# Fitting a helical minibinder to ALG13

A binding site that mixes oily side chains with charged ones poses a chemical problem: how do you cover the hydrophobic surface without stripping water from polar groups and leaving them unpaired? Here the site belongs to the UDP-N-acetylglucosamine transferase subunit ALG13 from Agaricomycetes, and its partner is a 64-residue minibinder that presents two helices.

Target sequence: MSSDSKCVFVTVGSTKFDALVAAVLSNDVFESLKKTGFDRLVIQCGNSKVPLSPRIWNDEILLDTPINGISTSIWRFKKSLKDNYAAADLVIGHAGSGTIIEVLRMGRKLIAVPNETLLHNHQAELAEALDTSGYLIASPVSDLAEAIQQAMSKDFERFPEYDGSKFSRILDEEMGFI

Starting binder: GLTPVEQRNVRLAARKKDLMKLMYAAEAEKAATPVGSPRWLELERMIKEAADELQLFAHVIENS

A model of the two together, with the target as the first chain:
Amino acid sequence: MSSDSKCVFVTVGSTKFDALVAAVLSNDVFESLKKTGFDRLVIQCGNSKVPLSPRIWNDEILLDTPINGISTSIWRFKKSLKDNYAAADLVIGHAGSGTIIEVLRMGRKLIAVPNETLLHNHQAELAEALDTSGYLIASPVSDLAEAIQQAMSKDFERFPEYDGSKFSRILDEEMGFI
Amino acid sequence: GLTPVEQRNVRLAARKKDLMKLMYAAEAEKAATPVGSPRWLELERMIKEAADELQLFAHVIENS
Repeated sequence: MSSDSKCVFVTVGSTKFDALVAAVLSNDVFESLKKTGFDRLVIQCGNSKVPLSPRIWNDEILLDTPINGISTSIWRFKKSLKDNYAAADLVIGHAGSGTIIEVLRMGRKLIAVPNETLLHNHQAELAEALDTSGYLIASPVSDLAEAIQQAMSKDFERFPEYDGSKFSRILDEEMGFI
Repeated sequence: GLTPVEQRNVRLAARKKDLMKLMYAAEAEKAATPVGSPRWLELERMIKEAADELQLFAHVIENS
């Protein structure tokens, strides 16, 4: 009984990503989460707008509050997201490379959502390539409800450990140090 | 000529080189910046973000 809880963690990192926050609070996403057995939703929203009634959201923090049958917490920033990644059965994140690497190295299921409003943004190309390789699901905001269903039925490939000594040597060669 | 994957990899390789130049410049400025200052911390974050992106680019290109 104590181990039946299932948590999704949503993160925008240090970005402002209003569309992602709004989408994860939509009826379609709540129904998809319930259908796949989630009973906890935690949103790290950064500086994003949170489209909830002022009676529910005080523009600072929301803790363990039922919304549409799911225990929901929303907060802007923490010094580290490591505990949130560790507690999550699914992570839905902005497609920043640091977030992708950290989540995949922890072996967590990831839906990466590119923010297509950013100029000179290669997030979508990188996320799509990683999806094709089987490491994560890349999804636009509009497809999140379906992406959640896919993520919970998919066996993901384990992202390879990075060899820092090899990378450091390649960087030195490109910059002319060796 | 090039396939869509090959065209993507050419674009990603060019971006990789741009990020390496940015990272080198940020490392040089950081070396001349007081450790722990607000600018030093910003440069350290910029370098880490560039390194993370470079890691993903290299992985995507190598596994194409």

All structures and binding outcomes here are predictions, with no measurements behind them. Each variant is compared with the template, the best design so far. Residues numbered up to 64 below belong to the binder, and higher numbers belong to the target.

## L54I

Binder L54, on helix 2, rests against target F167. L54I makes predicted binding stronger and becomes the template. Isoleucine keeps that contact, while A51 and Q55 also reach F167 and M23 meets L171. Branching nearer the backbone may help these neighbours settle.

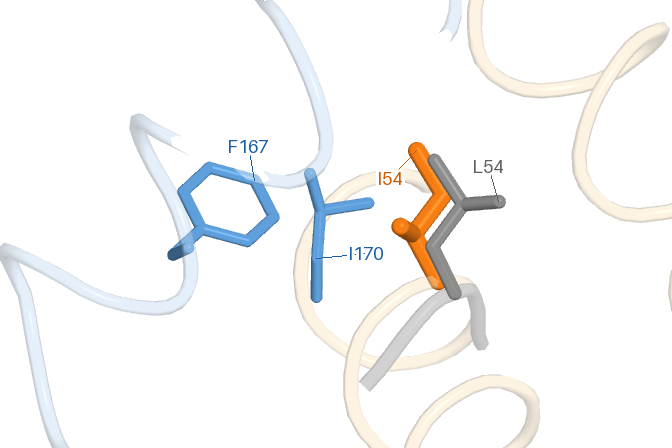
L54I beside target F167 and I170, with the old side chain in gray, the new one in orange and target residues in blue. The close-ups each come from a single predicted structure, whose polar contacts are dashed; the discussion ignores those that don't recur across predictions.

## R8K

R8, on helix 1, lies against target E125. Consider R8K, which tends to worsen modelled binding, so R8 stays. The variant cannot be placed reliably, leaving no contacts to interpret, but positive charge alone seems insufficient.

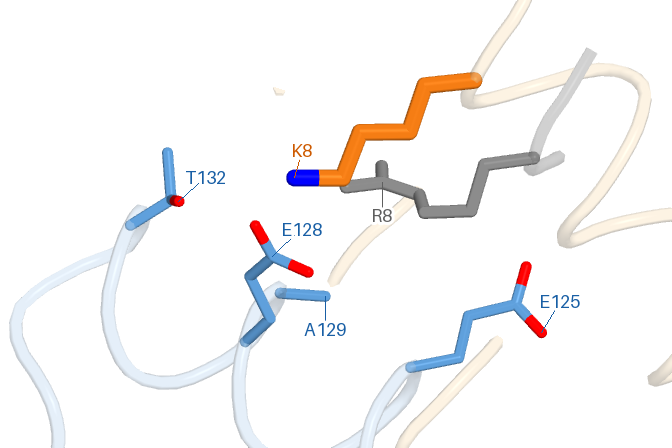
R8K with target E125, E128, A129 and T132.

## A51S

A51, on helix 2, touches target F167. Introduce A51S and what you get is a predicted improvement, which is carried forward. Serine touches the same ring, so the contacts do not explain the gain.

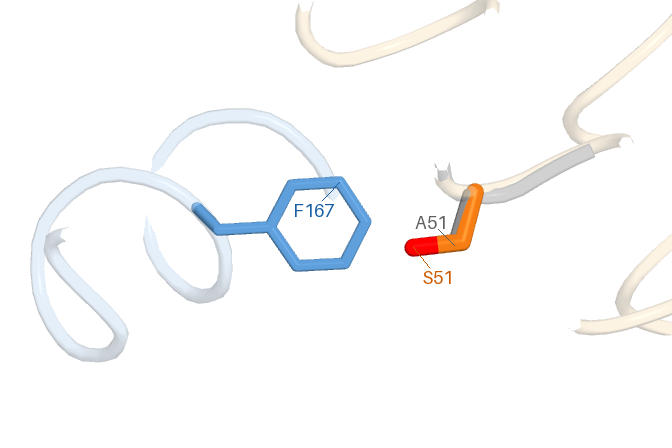
A51S next to target F167.

## Y24E

Y24, on helix 1, leans on target M175 and F177. Y24E makes computed binding little different, and the template stands. Glutamate keeps M175 but loses F177, suggesting that the latter contact is dispensable.

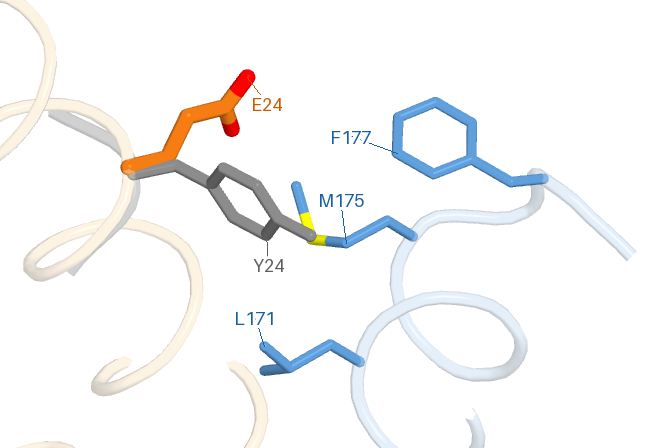
Y24E with target L171, M175 and F177.

## D52E/L56Q

On helix 2, D52 meets target S97, G98 and I101, while L56 nestles among S97, I100, I101, L126 and F159. Consider D52E/L56Q, which is expected to worsen binding greatly and is dropped. No dependable bound structure emerges. A polar amide in leucine's oily pocket is a plausible cause, though the longer acid at 52 may contribute.

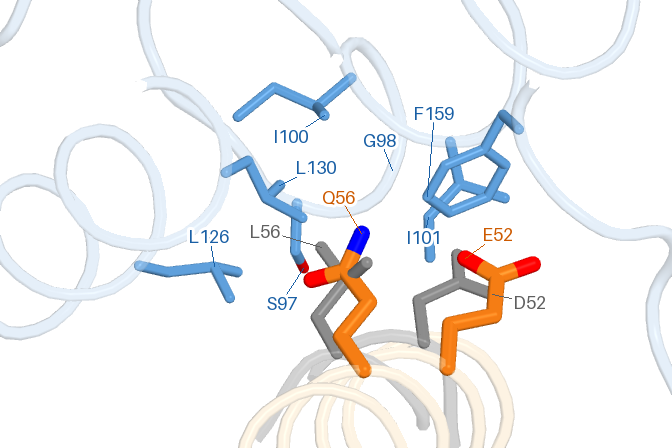
D52E/L56Q among target residues including S97, I100, I101 and F159.

## K16I/F57E

K16, on helix 1, forms a salt bridge with target E174, and F57, on helix 2, touches L126. Introduce K16I/F57E and you get no clear shift in predicted binding, so neither is kept. I16 only grazes L171, while E57 still meets L126. Elsewhere, R8 gains A129, M23 loses L171 and E53 loses S97. The bridge and ring may both be expendable, or the effects may cancel.

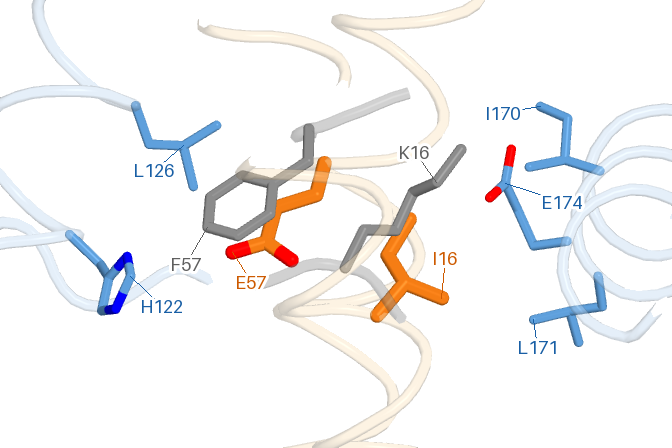
K16I/F57E with target residues including L126, L171 and E174.

## E53R/H59N

On helix 2, E53 touches target S97, while H59 hydrogen-bonds to Y135 and fits against Y135, F159 and P160. E53R/H59N makes predicted binding far weaker and is discarded. The binder's placement becomes uncertain. Reversing the charge at 53, shrinking the side chain at 59, or both could be responsible.

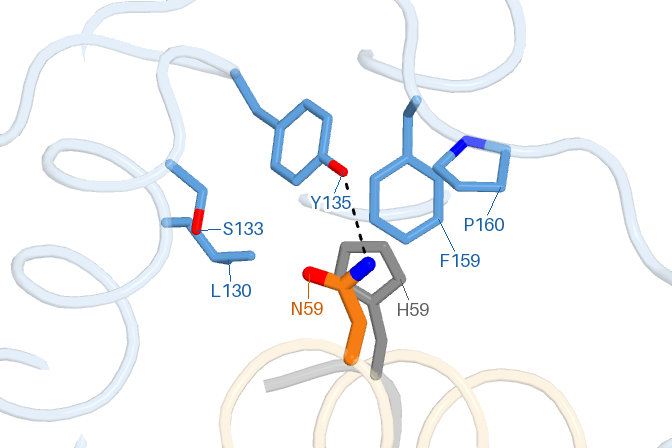
H59N with target residues including Y135, F159 and P160.

## Y24F/Q55R

Y24 contacts target M175 and F177, while Q55, on helix 2, hydrogen-bonds to R105 and touches Y162 and F167. Consider Y24F/Q55R, which tends to worsen computed binding and is set aside. F24 retains only M175. R55 meets I101 and Y162 but puts a positive charge near R105. Trading a hydrogen bond for repulsion probably hurts, although neither substitution is tested alone.

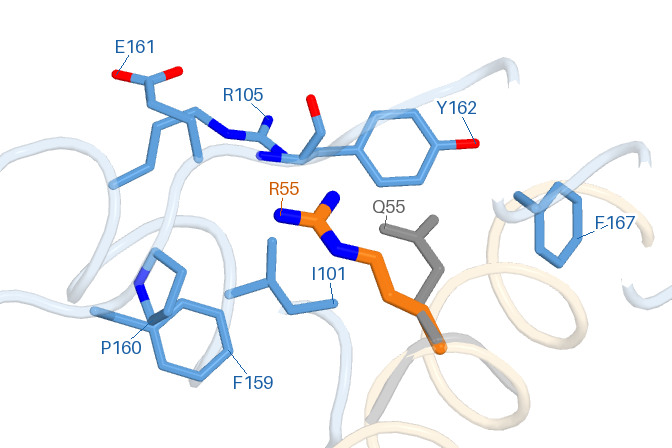
Q55R with target residues including I101, R105 and Y162.

## Q55V/V60L

Q55 supplies that hydrogen bond to R105, and V60, further along helix 2, sits against target A129 and L130. Introduce Q55V/V60L and the result is a steep decline in predicted binding, so the template holds. V55 touches I101, Y162 and F167, L60 keeps the old partners, and R8 loses E125. The missing hydrogen bond, crowding at 60, or both may explain the drop.

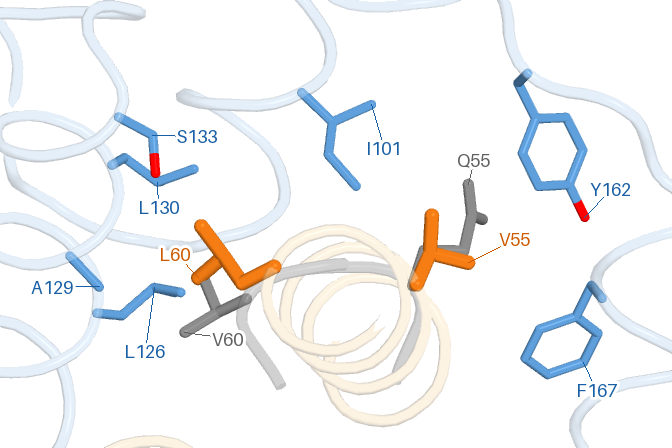
Q55V/V60L with target residues including I101, A129, L130 and Y162.

## E53F

E53 has target S97 as its contact. E53F makes modelled binding weaker, so glutamate remains. The ring reaches S97, L119, Q123 and L126, and binder L12 and L19 gain contacts too. However, R8 loses E125, D52 loses G98 and L56 loses I100. Making room for the ring may disturb more valuable packing.

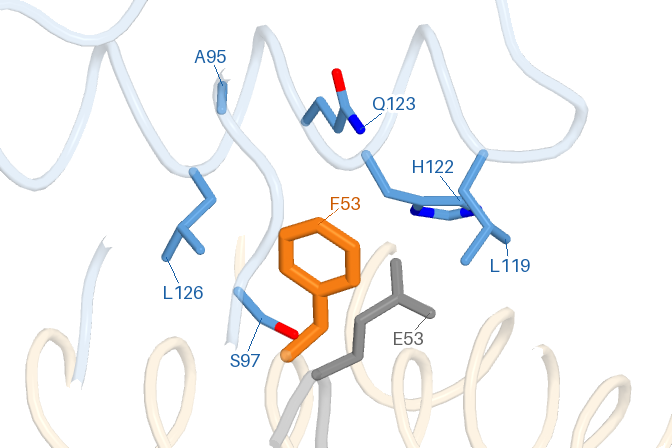
E53F with target residues including S97, L119, Q123 and L126.

## L12F/M23Y

On helix 1, L12 just brushes target E125, and M23 rests on L171. Consider L12F/M23Y, which is predicted to improve binding greatly and becomes the template. F12 lies against E125 and L126, while Y23 spans F167 and L171. In addition, Y24 reaches L171, Q55 reaches I101 and A58 reaches I170. The larger rings likely cover exposed hydrophobic surface, though their contributions cannot be separated.

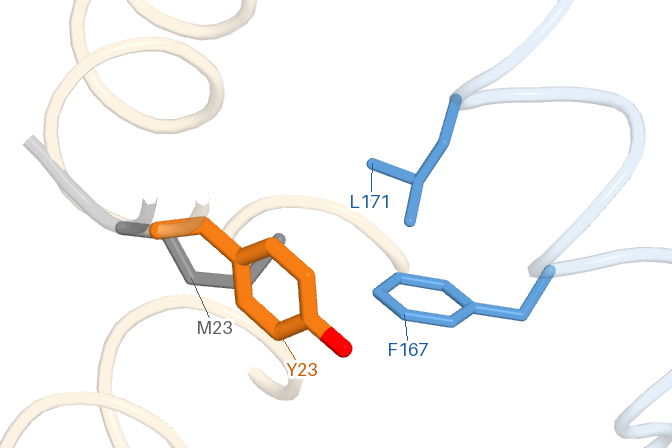
M23Y beside target F167 and L171.

## A58I/V60F

On helix 2, A58 touches target I170, and V60 now meets L126, A129 and L130. Introduce A58I/V60F and what you get is a decline in expected binding, so both are left behind. I58 adds F167, F60 keeps the same partners, and R8 and F12 gain A129. Meanwhile, E53 loses S97 and L56 loses I100, suggesting that extra bulk shifts helix 2 in its seat.

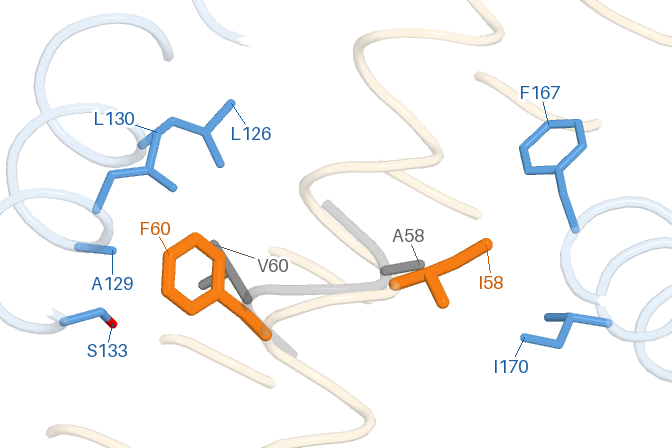
A58I/V60F with target residues including A129, L130, F167 and I170.

## R11P/S51N

R11, on helix 1, forms a salt bridge with target E125, and S51 touches F167. R11P/S51N makes predicted binding weaker and is not adopted. P11 contacts H122 in place of the bridge, while N51 adds a hydrogen bond to Y162. Nearby, D52 trades S97 and G98 for a salt bridge with R105, and E53 hydrogen-bonds to S97. Losing the E125 bridge, along with proline's tendency to disrupt helices, may outweigh these gains, but N51 could also be at fault.

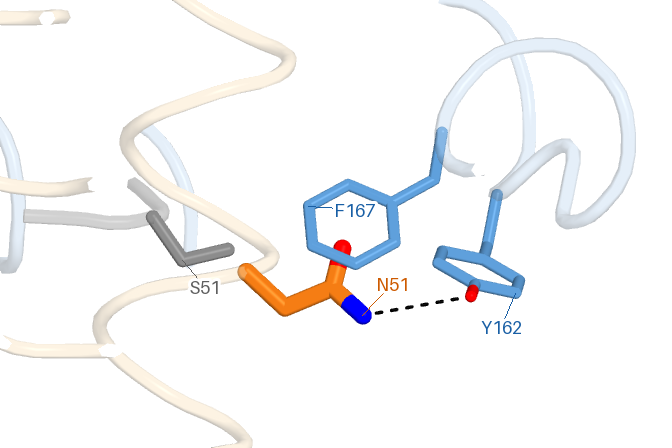
S51N beside target Y162 and F167.

## M20V/F57T

M20, on helix 1, lies against target I170, L171 and E174, while F57 touches L126. Consider M20V/F57T, which tends to improve computed binding and joins the template. V20 contacts L171, E174 and M175, T57 scarcely reaches L126, and both R8 and F12 gain A129. Smaller side chains may let the helices sit more comfortably, with either substitution potentially responsible.

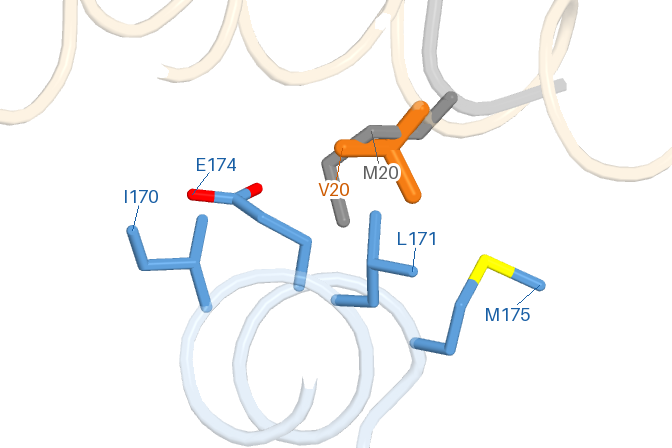
M20V with target I170, L171, E174 and M175.

## H59L

H59 hydrogen-bonds to target Y135 and nestles against Y135, F159 and P160. Introduce H59L and there is no real shift in predicted binding, so histidine stays. Leucine covers the same residues, and binder N63 now hydrogen-bonds to Y135. Either packing matters most here, or N63 compensates for the lost bond.

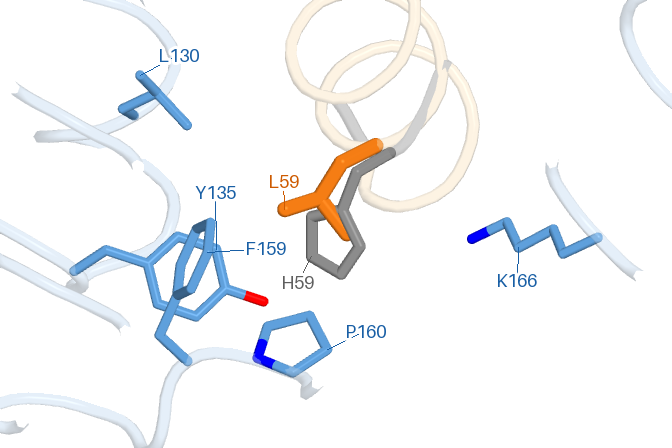
H59L with target residues including Y135, F159 and P160.

## The design with L12F/M20V/M23Y/A51S/I54/T57 in place

The best design in the series carries L12F/M20V/M23Y/A51S/L54I/F57T. It is predicted to bind far better than the starting binder, and its interface is modelled with confidence.

Final binder: GLTPVEQRNVRFAARKKDLVKLYYAAEAEKAATPVGSPRWLELERMIKEASDEIQLTAHVIENS

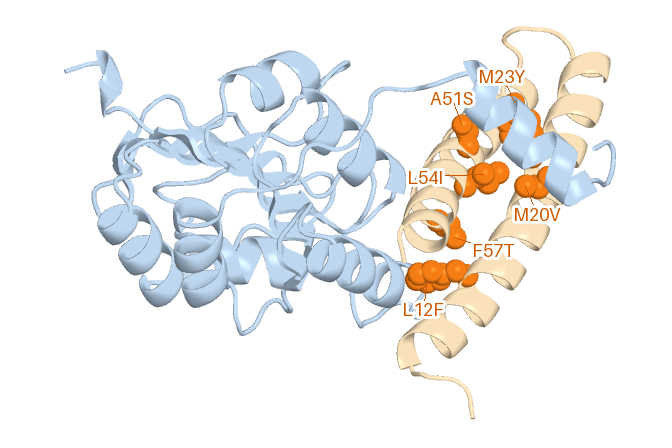
The whole final complex, with the target in pale blue, the binder in pale orange and side chains that differ from the start as orange spheres.

## What this target wants

The predictions favor a snug hydrophobic core along helix 2. Binder L56 fills the pocket lined by target I100, I101, L126, L130 and F159, while isoleucine at 54 and serine at 51 suit F167. Position 59 accepts histidine or leucine against Y135, F159 and P160. On helix 1, the aromatic pair F12 and Y23 brings the largest predicted gain, covering L126, F167 and L171. The compact pair V20 and T57 is also favored.

Around that core, the preferred designs keep their polar partners: Q55 with target R105, and R8 and R11 with target E125. Position 24 appears more forgiving, and position 16 may be too.

The predictions argue against lysine at 8 and phenylalanine at 53. Paired substitutions give less certain warnings against a polar residue at 56, arginine at 53 or 55, valine at 55, asparagine at 59, proline at 11 and added bulk at 58 and 60. Larger side chains seem to help when they cover open surface while leaving the packing around L56 intact.